Engineer: The target is a Rap1a immunity protein domain-containing protein from Alphaproteobacteria: MRAFRILAPAVFAGALVASPVFADSHGGPSVYLAADLLSPCQEADNDARWGEAAETECEQYMIGFVDALKLTGAKESMGICAPELNTADEVRWAFMRWVHASYSKRKAMPANEAVLATLKENFACK

The starting design is a minibinder of 76 residues: DNDTPDSKRYQRAFQIAYPIQKILKRPMQKIENLYKYLRKKAGGKIARLLDRIFAFLKRIYRRQLKILRRIAMALA

Structure prediction before any mutation:
């Protein structure tokens, strides 16, 4: 599964089209899967020598995602109230829990869709 | 669901850790609310002191969570 995504490297400048890649299009579904994001998110809790780097990788993804939702007004449009205290770490653990609740089905979802589902289920506004 | 043994271990760890995490979060949330209130009124050196104190308390809180999660994984 990860090797398939590795084989689609051609367009990197903000492209969302994973494969096939078109010269004039950079849009398309994300090829970064929940399983790919799950790896650093899980390693952040290990006492291994890579735990700090993995924590940064996972938490920066979560911070970037949440900040983009705030910028676009997603709080009102999607009913998401992201946690303010320890934001990235709370989203990280909720994401891990969400994926592992149905790992076989959820591991192959695009990471951005999995994080969005996590936010909708765990941090819905009142 | 048909999850792997690793997924089941993580689920057990979440079941152990989440209730305790919620208990730890409550006082830290009250501290954050107090910090936000005082920070709006503070200026200059007082504001910097409040920022440093809250940053230190957040660091302790994150350390508590890391320890909790490590224990939860060990018990799972």
């Amino acid at each position: 599964m990860r090797a398939f995504r590795i084989l689609a490297p051609a367009v990197f400048a903000g492209a969302l089209v994973a494969s096939p890649v078109f010269a004039d299009s950079h849009g398309g579904p994300s090829v970064y899967l929940a399983a790919d994001l799950l790896s650093p998110c899980q390693e952040a809790d290990n006492d291994a020598r890579w735990g700090e780097a993995a924590e940064t990788e996972c938490e920066q993804y979560m911070i970037g995602f949440v900040d983009a939702l705030k910028l676009t007004g997603a709080k009102e449009s999607m009913g998401i109230c992201a946690p303010e205290l320890n934001t990235a770490d709370e989203v990280r653990w909720a994401f891990m829990r969400w994926v592992h609740a149905s790992y076989s089905k959820r591991k192959a979802m695009p990471a951005n869709e999995a994080v969005l589902a996590t936010l909708k289920e765990n941090f819905a506004c009142k | 669901d048909n999850d792997t043994p690793d997924s089941k271990r993580y689920q057990r760890a979440f079941q152990i850790a989440y209730p305790i995490q919620k208990i730890l979060k409550r006082p830290m949330q009250k501290i954050e609310n107090l910090y936000k209130y005082l920070r709006k009124k503070a200026g200059g050196k007082i504001a910097r002191l409040l920022d440093r104190i809250f940053a230190f308390l957040k660091r302790i809180y994150r350390r508590q969570l890391k320890i909790l999660r490590r224990i939860a994984m060990a018990l799972a």

Where does it sit on the target?

Analyst: Its two helices lie across a site that includes the target's helical Trp93, Met96, Arg97 and His100, a loop bearing Glu84, Leu85 and Asn86, and acidic residues such as Asp45, Glu55 and Asp89. All structures and binding effects here are computed predictions, not laboratory measurements.

Engineer: The start is our running best, then. What does R69T, in the binder's second helix, do?

Analyst: This mutant is predicted to bind far more weakly. Arg69 forms a salt bridge with target Asp89 and rests on Trp93, though it lies near the like-charged Arg92. Threonine touches target Asp45 and Trp93 but has no bridge, and binder Tyr10 and Tyr18 each lose a contact. These losses may matter together; the contacts do not single one out.

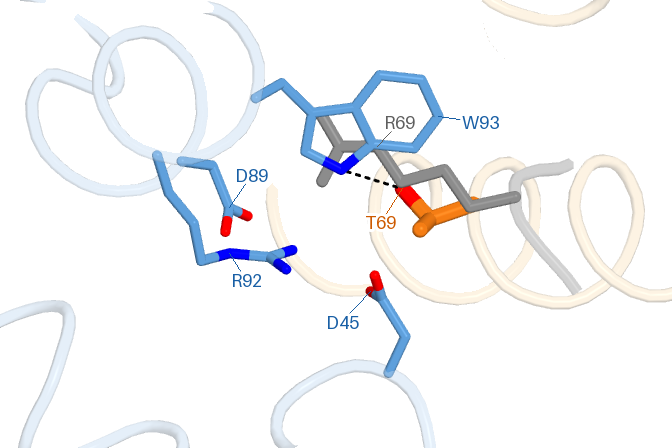
R69T near target Asp45, Asp89, Arg92 and Trp93, with the old side chain gray, the new one orange and target residues blue. Dashes in these pictures mark polar contacts in a single prediction; the text goes by what most predictions agree on, which may be fewer bonds.

Engineer: What about Y18D, in the first helix?

Analyst: Predicted affinity is higher, and this mutant becomes the running best. Tyr18 lies against target Trp93 and Arg97 and hydrogen-bonds to the Ala94 backbone. Aspartate instead hydrogen-bonds to Trp93 and forms a salt bridge with Arg97, while binder Gln21 settles against Trp93. A short acidic side chain seems well placed to meet both the indole NH and the positive charge.

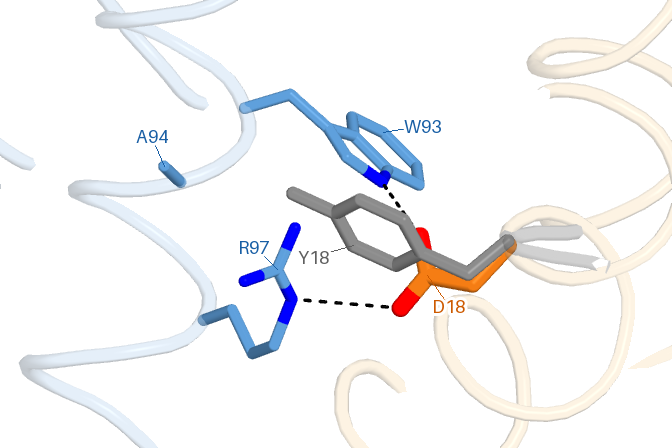
Y18D with target Trp93, Ala94 and Arg97.

Engineer: And Q29I, further along that helix?

Analyst: Predicted affinity is essentially unchanged, so Gln29 stays. Both side chains only graze target Leu85, which probably leaves the added hydrophobic surface little to cover.

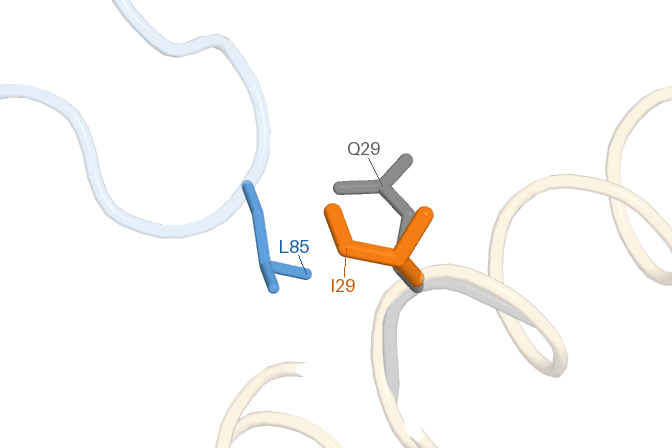
Q29I beside target Leu85.

Engineer: How does Y61F, in the second helix, fare?

Analyst: The modelled interface deteriorates. Either ring rests on target Leu85, so the contacts do not explain the difference. The substitution removes only a hydroxyl, which may suit the polar surroundings of this loop. Tyrosine is retained.

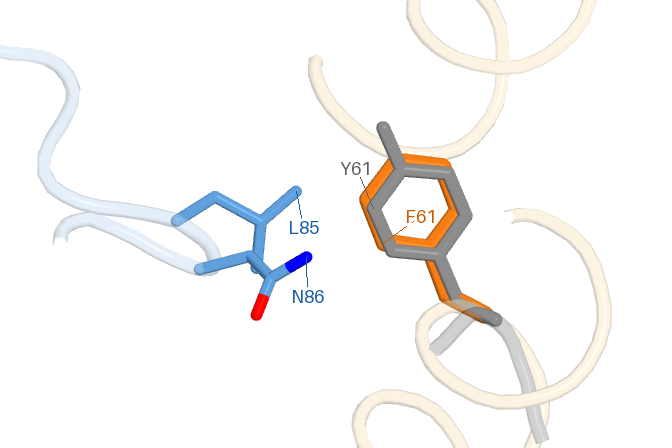
Y61F with target Leu85 and Asn86.

Engineer: What happens with D18Q?

Analyst: It is predicted to destabilize the complex. Glutamine gives up the hydrogen bond to target Trp93 and the salt bridge to Arg97, which it now merely brushes. Binder Tyr10 also loses contact with target Asn46 and Met96. Since aspartate outranks both neutral residues here, its charge is a likely contributor, and it stays.

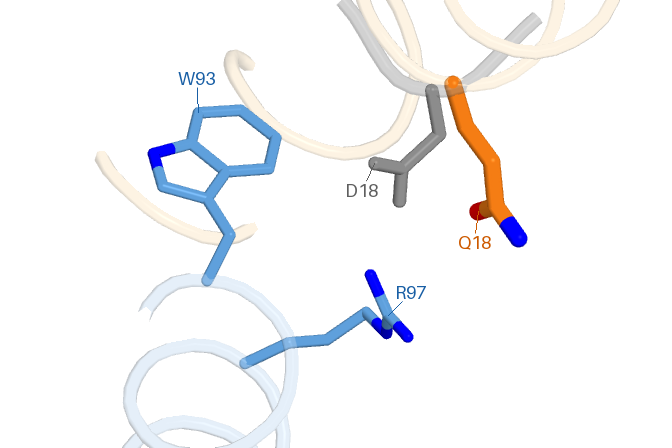
D18Q with target Trp93 and Arg97.

Engineer: What does F14E do in the first helix?

Analyst: Predicted affinity is much lower. Phe14 nestles among target Trp93, Met96, Arg97 and His100. Glutamate keeps Trp93 and Arg97, even forming a salt bridge with the latter, but loses Met96 and His100. Other contacts shift too, including the loss of binder Gln11's hydrogen bond to the His100 backbone. A charge pair apparently cannot replace the ring's broad packing.

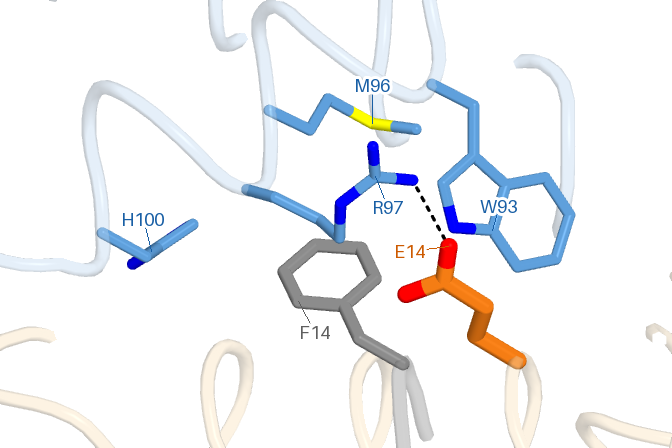
F14E among target Trp93, Met96, Arg97 and His100.

Engineer: And N2E, in the binder's opening loop?

Analyst: The mutant is predicted to bind about as tightly as the running best, and is not carried forward. Asn2 now only skims target Ser102, Tyr103 and Ser104. Glutamate makes a backbone hydrogen bond to Ser104, with no evident benefit.

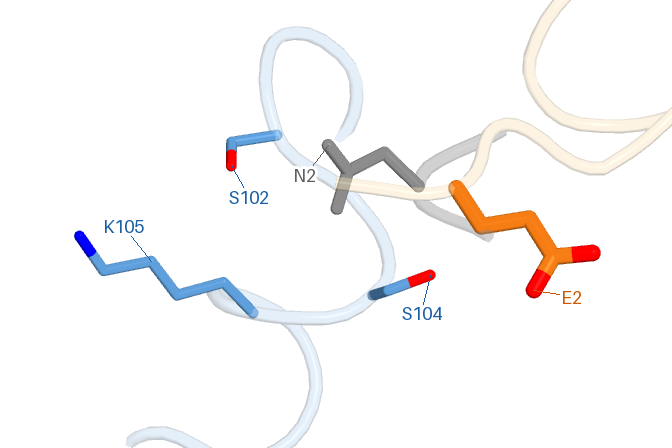
N2E near target Ser102, Ser104 and Lys105.

Engineer: How does F14N compare with the running best?

Analyst: The modelled interface deteriorates sharply. Of the target residues around the phenylalanine, asparagine retains only Arg97. Binder Ala17 and Asp18 also lose their hold on target Trp93. With charged and neutral polar replacements both faring badly, this position appears to need a large nonpolar surface.

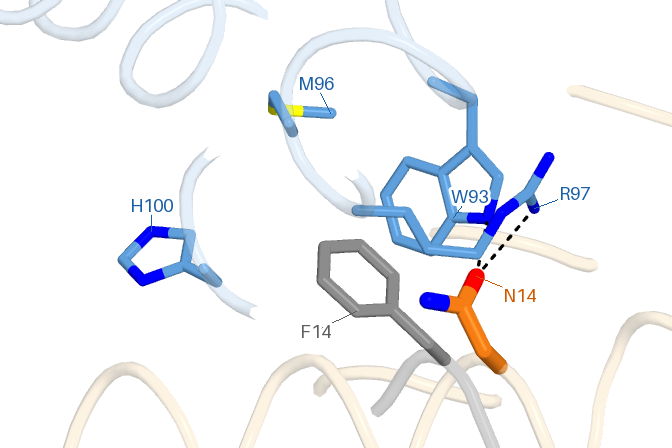
F14N among target Trp93, Met96, Arg97 and His100.

Engineer: What does R69T do now that Asp18 is present?

Analyst: It is again predicted to bind more weakly, though the drop is less severe. Threonine keeps target Trp93 and hydrogen-bonds to Asp45, but lacks the Asp89 bridge. New packing by binder Arg62 on target Asn86, and by binder Met73 on Asp45, evidently does not compensate, so Arg69 remains.

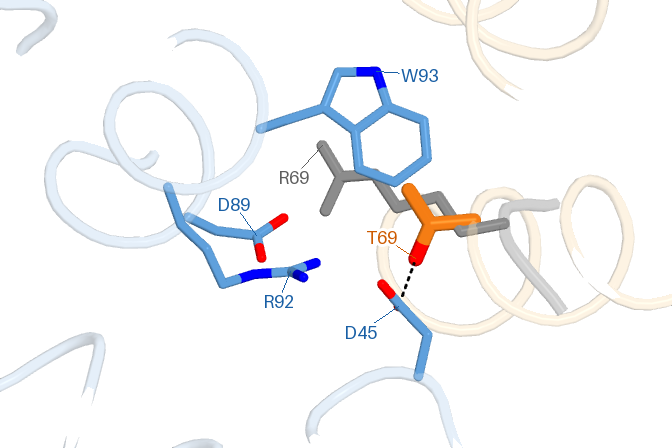
R69T with target Asp45, Asp89, Arg92 and Trp93.

Engineer: What about N2D?

Analyst: Predicted affinity hardly moves, and Asn2 stays. Where asparagine makes glancing contact, aspartate lies against target Ser102 and hydrogen-bonds to the backbone of Tyr103 and Ser104. Bonds near a chain end may gain little because they compete with water and restrain a mobile segment.

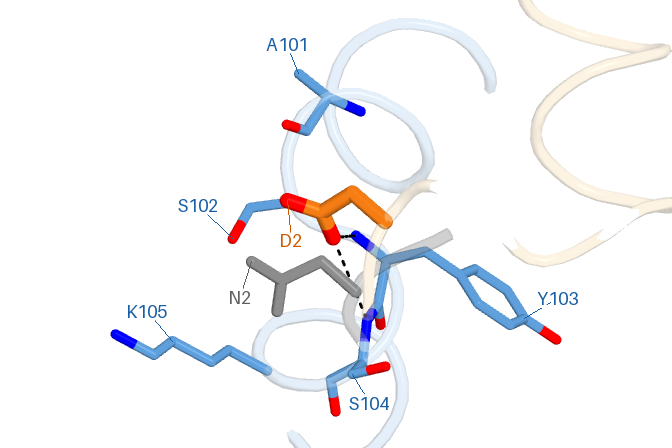
N2D beside the target stretch from Ala101 to Lys105.

Engineer: And Y61M?

Analyst: This substitution is predicted to destabilize the complex greatly. Methionine loses tyrosine's packing against target Leu85 and scarcely reaches Asn86. Binder Arg62 also loses its hydrogen bond to Asn86, although binder Asp1 gains one to target Ser102. Given the smaller penalty for phenylalanine, both the ring and its hydroxyl probably contribute.

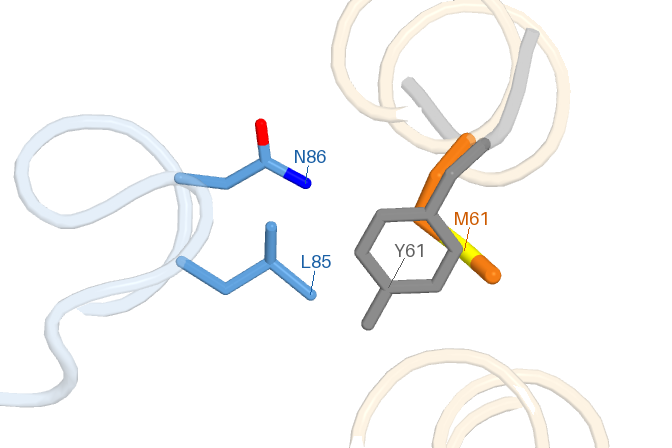
Y61M with target Leu85 and Asn86.

Engineer: What does D1S do at the binder's amino terminus?

Analyst: The modelled interface is about as good as before, so the running best stands. Asp1 has only a marginal contact with target Ser104, and serine has no consistent partner, suggesting there is little to lose.

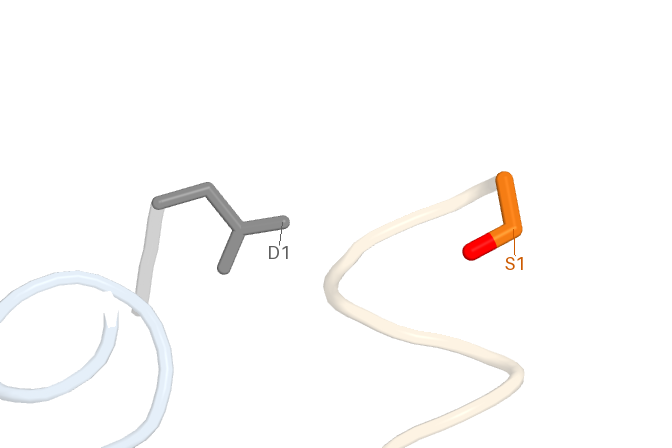
D1S with the old binder laid onto the new pose and no target residue close enough to draw.

Engineer: How about S7Y, early in the first helix?

Analyst: Predicted affinity is lower. Ser7 sits against target His100 and hydrogen-bonds to both its side chain and its backbone. Tyrosine loses those bonds and only grazes His100 and Ala101. Its hydroxyl is presumably held too far out to do the job of serine, which stays.

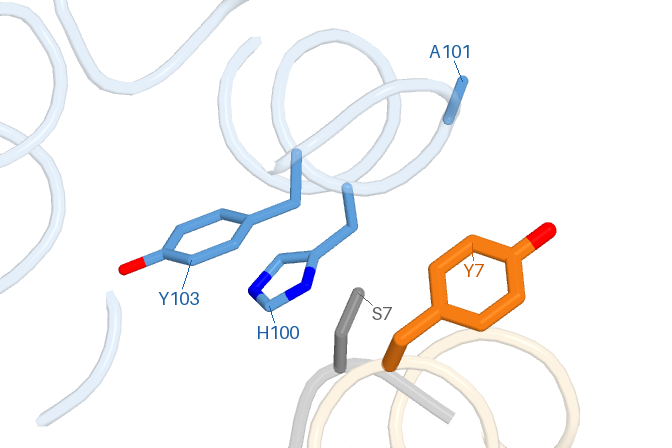
S7Y near target His100, Ala101 and Tyr103.

Engineer: And E32F, later in that helix?

Analyst: The mutant is predicted to bind more tightly and becomes the running best, carrying Asp18 with it. Glu32 touches target Leu85 but puts a negative charge near Glu84. Phenylalanine lies against both, plausibly trading repulsion for packing. Binder Lys58 also gains contacts with target Leu85 and Asn86, and binder Arg69 with target Asp45, while binder Tyr10 loses its hydrogen bond to target Asn46.

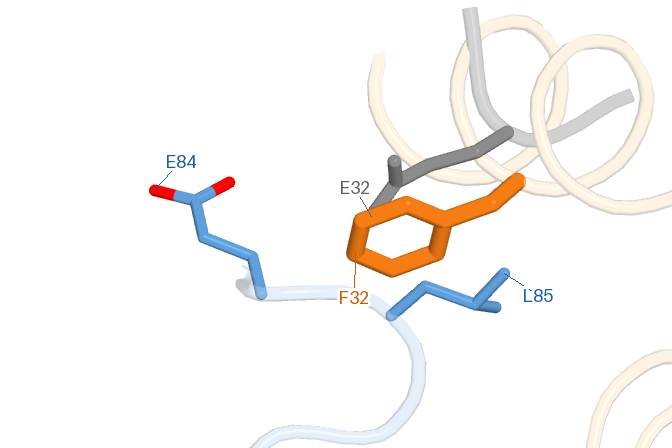
E32F with target Glu84 and Leu85.

Engineer: What does R69V do on that background?

Analyst: Predicted affinity is about the same, and arginine is kept. Valine preserves packing against target Asp45 and Trp93, shedding both the Asp89 bridge and the like charge near Arg92. Binder Arg62 now pairs with Asp89, amid other packing gains and losses, and may compensate. A bridge from position 69 thus looks dispensable here, though the changed background prevents a clean comparison with threonine.

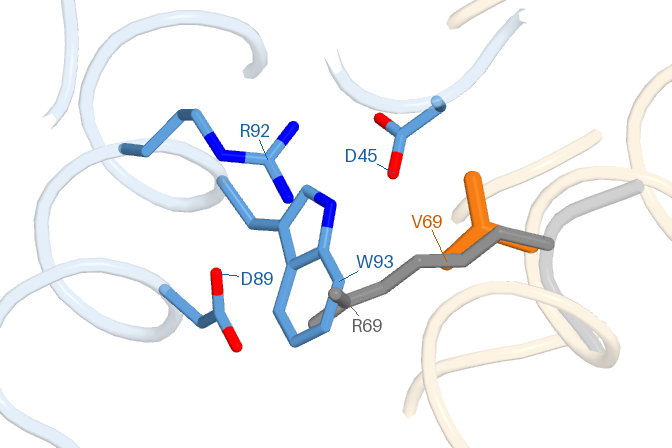
R69V with target Asp45, Asp89, Arg92 and Trp93.

Engineer: How does Y10W, in the first helix, fare?

Analyst: The modelled interface improves, and Trp10 joins the running best. Like tyrosine, tryptophan lies against target Gln42, Met96 and His100, but it adds a hydrogen bond to Gln42. The larger ring may fit this partly polar surface better. Binder Lys66 also gains a hydrogen bond to the target's Ala44 backbone and a salt bridge with Asp45, while coming near the positive Arg92.

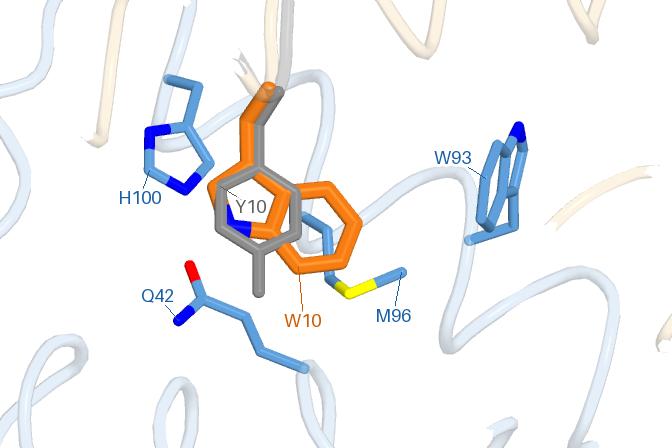
Y10W among target Gln42, Trp93, Met96 and His100.

Engineer: What about R69E?

Analyst: It is predicted to bind more weakly, so it is set aside. Arg69 now bridges to both target Asp45 and Asp89. Glutamate keeps the packing and pairs with target Arg92, but places its negative charge beside those aspartates. That repulsion likely outweighs the new attraction.

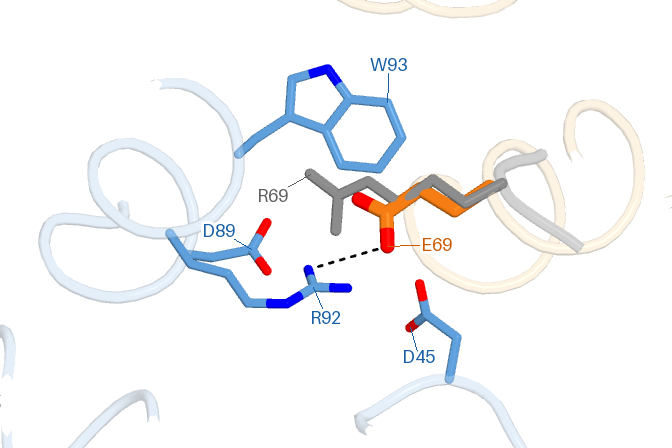
R69E with target Asp45, Asp89, Arg92 and Trp93.

Engineer: And F32V?

Analyst: The substitution is predicted to destabilize the complex. Valine still touches target Leu85 but no longer reaches Glu84, and binder Lys58 loses its hydrogen bond to the Leu85 backbone. New bonds from the binder's opening loop do not make up for this. Valine is also uncharged, so phenylalanine's advantage over it probably comes from size and shape.

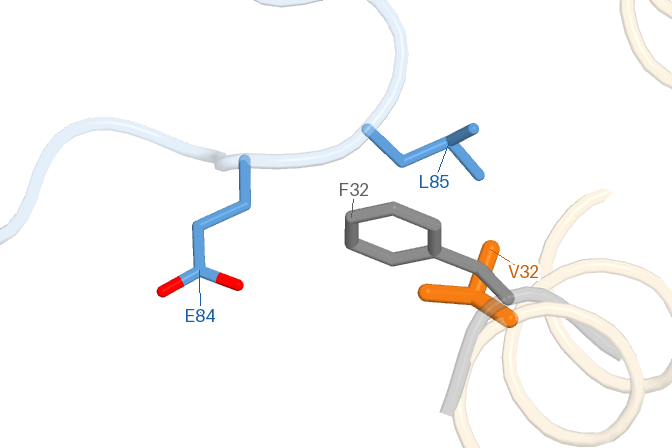
F32V with target Glu84 and Leu85.

Engineer: Which design is best overall?

Analyst: The one combining Y18D, E32F and Y10W. It is predicted to bind far more tightly than the start, and its interface is modelled with confidence.

Its sequence is: DNDTPDSKRWQRAFQIADPIQKILKRPMQKIFNLYKYLRKKAGGKIARLLDRIFAFLKRIYRRQLKILRRIAMALA

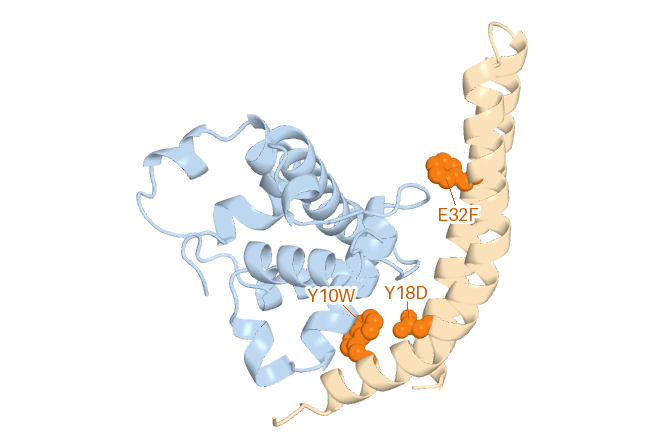
The whole final complex, with the target pale blue, the binder pale orange and the substituted Trp10, Asp18 and Phe32 side chains as orange spheres.

Engineer: What does this target want from a binder?

Analyst: Along the first helix, the predictions favor aromatic packing flanked by short polar side chains. Binder Trp10 and Phe14 cover the surface around target Met96 and His100, a small Ser7 hydrogen-bonds to that histidine, and an acidic Asp18 meets target Trp93 and Arg97. At the target's Leu85 loop they again favor rings, the binder's Phe32 and Tyr61. Basic residues on the second helix face the target's acidic groups, although valine matches arginine at binder position 69 in one background.

They disfavor polar replacements for Phe14, a bulky residue at 7, an acid or a small side chain at 32, loss of the ring or hydroxyl at 61, and threonine or glutamate at 69. The substitutions at binder positions 1, 2 and 29 make little predicted difference, even where they add hydrogen bonds.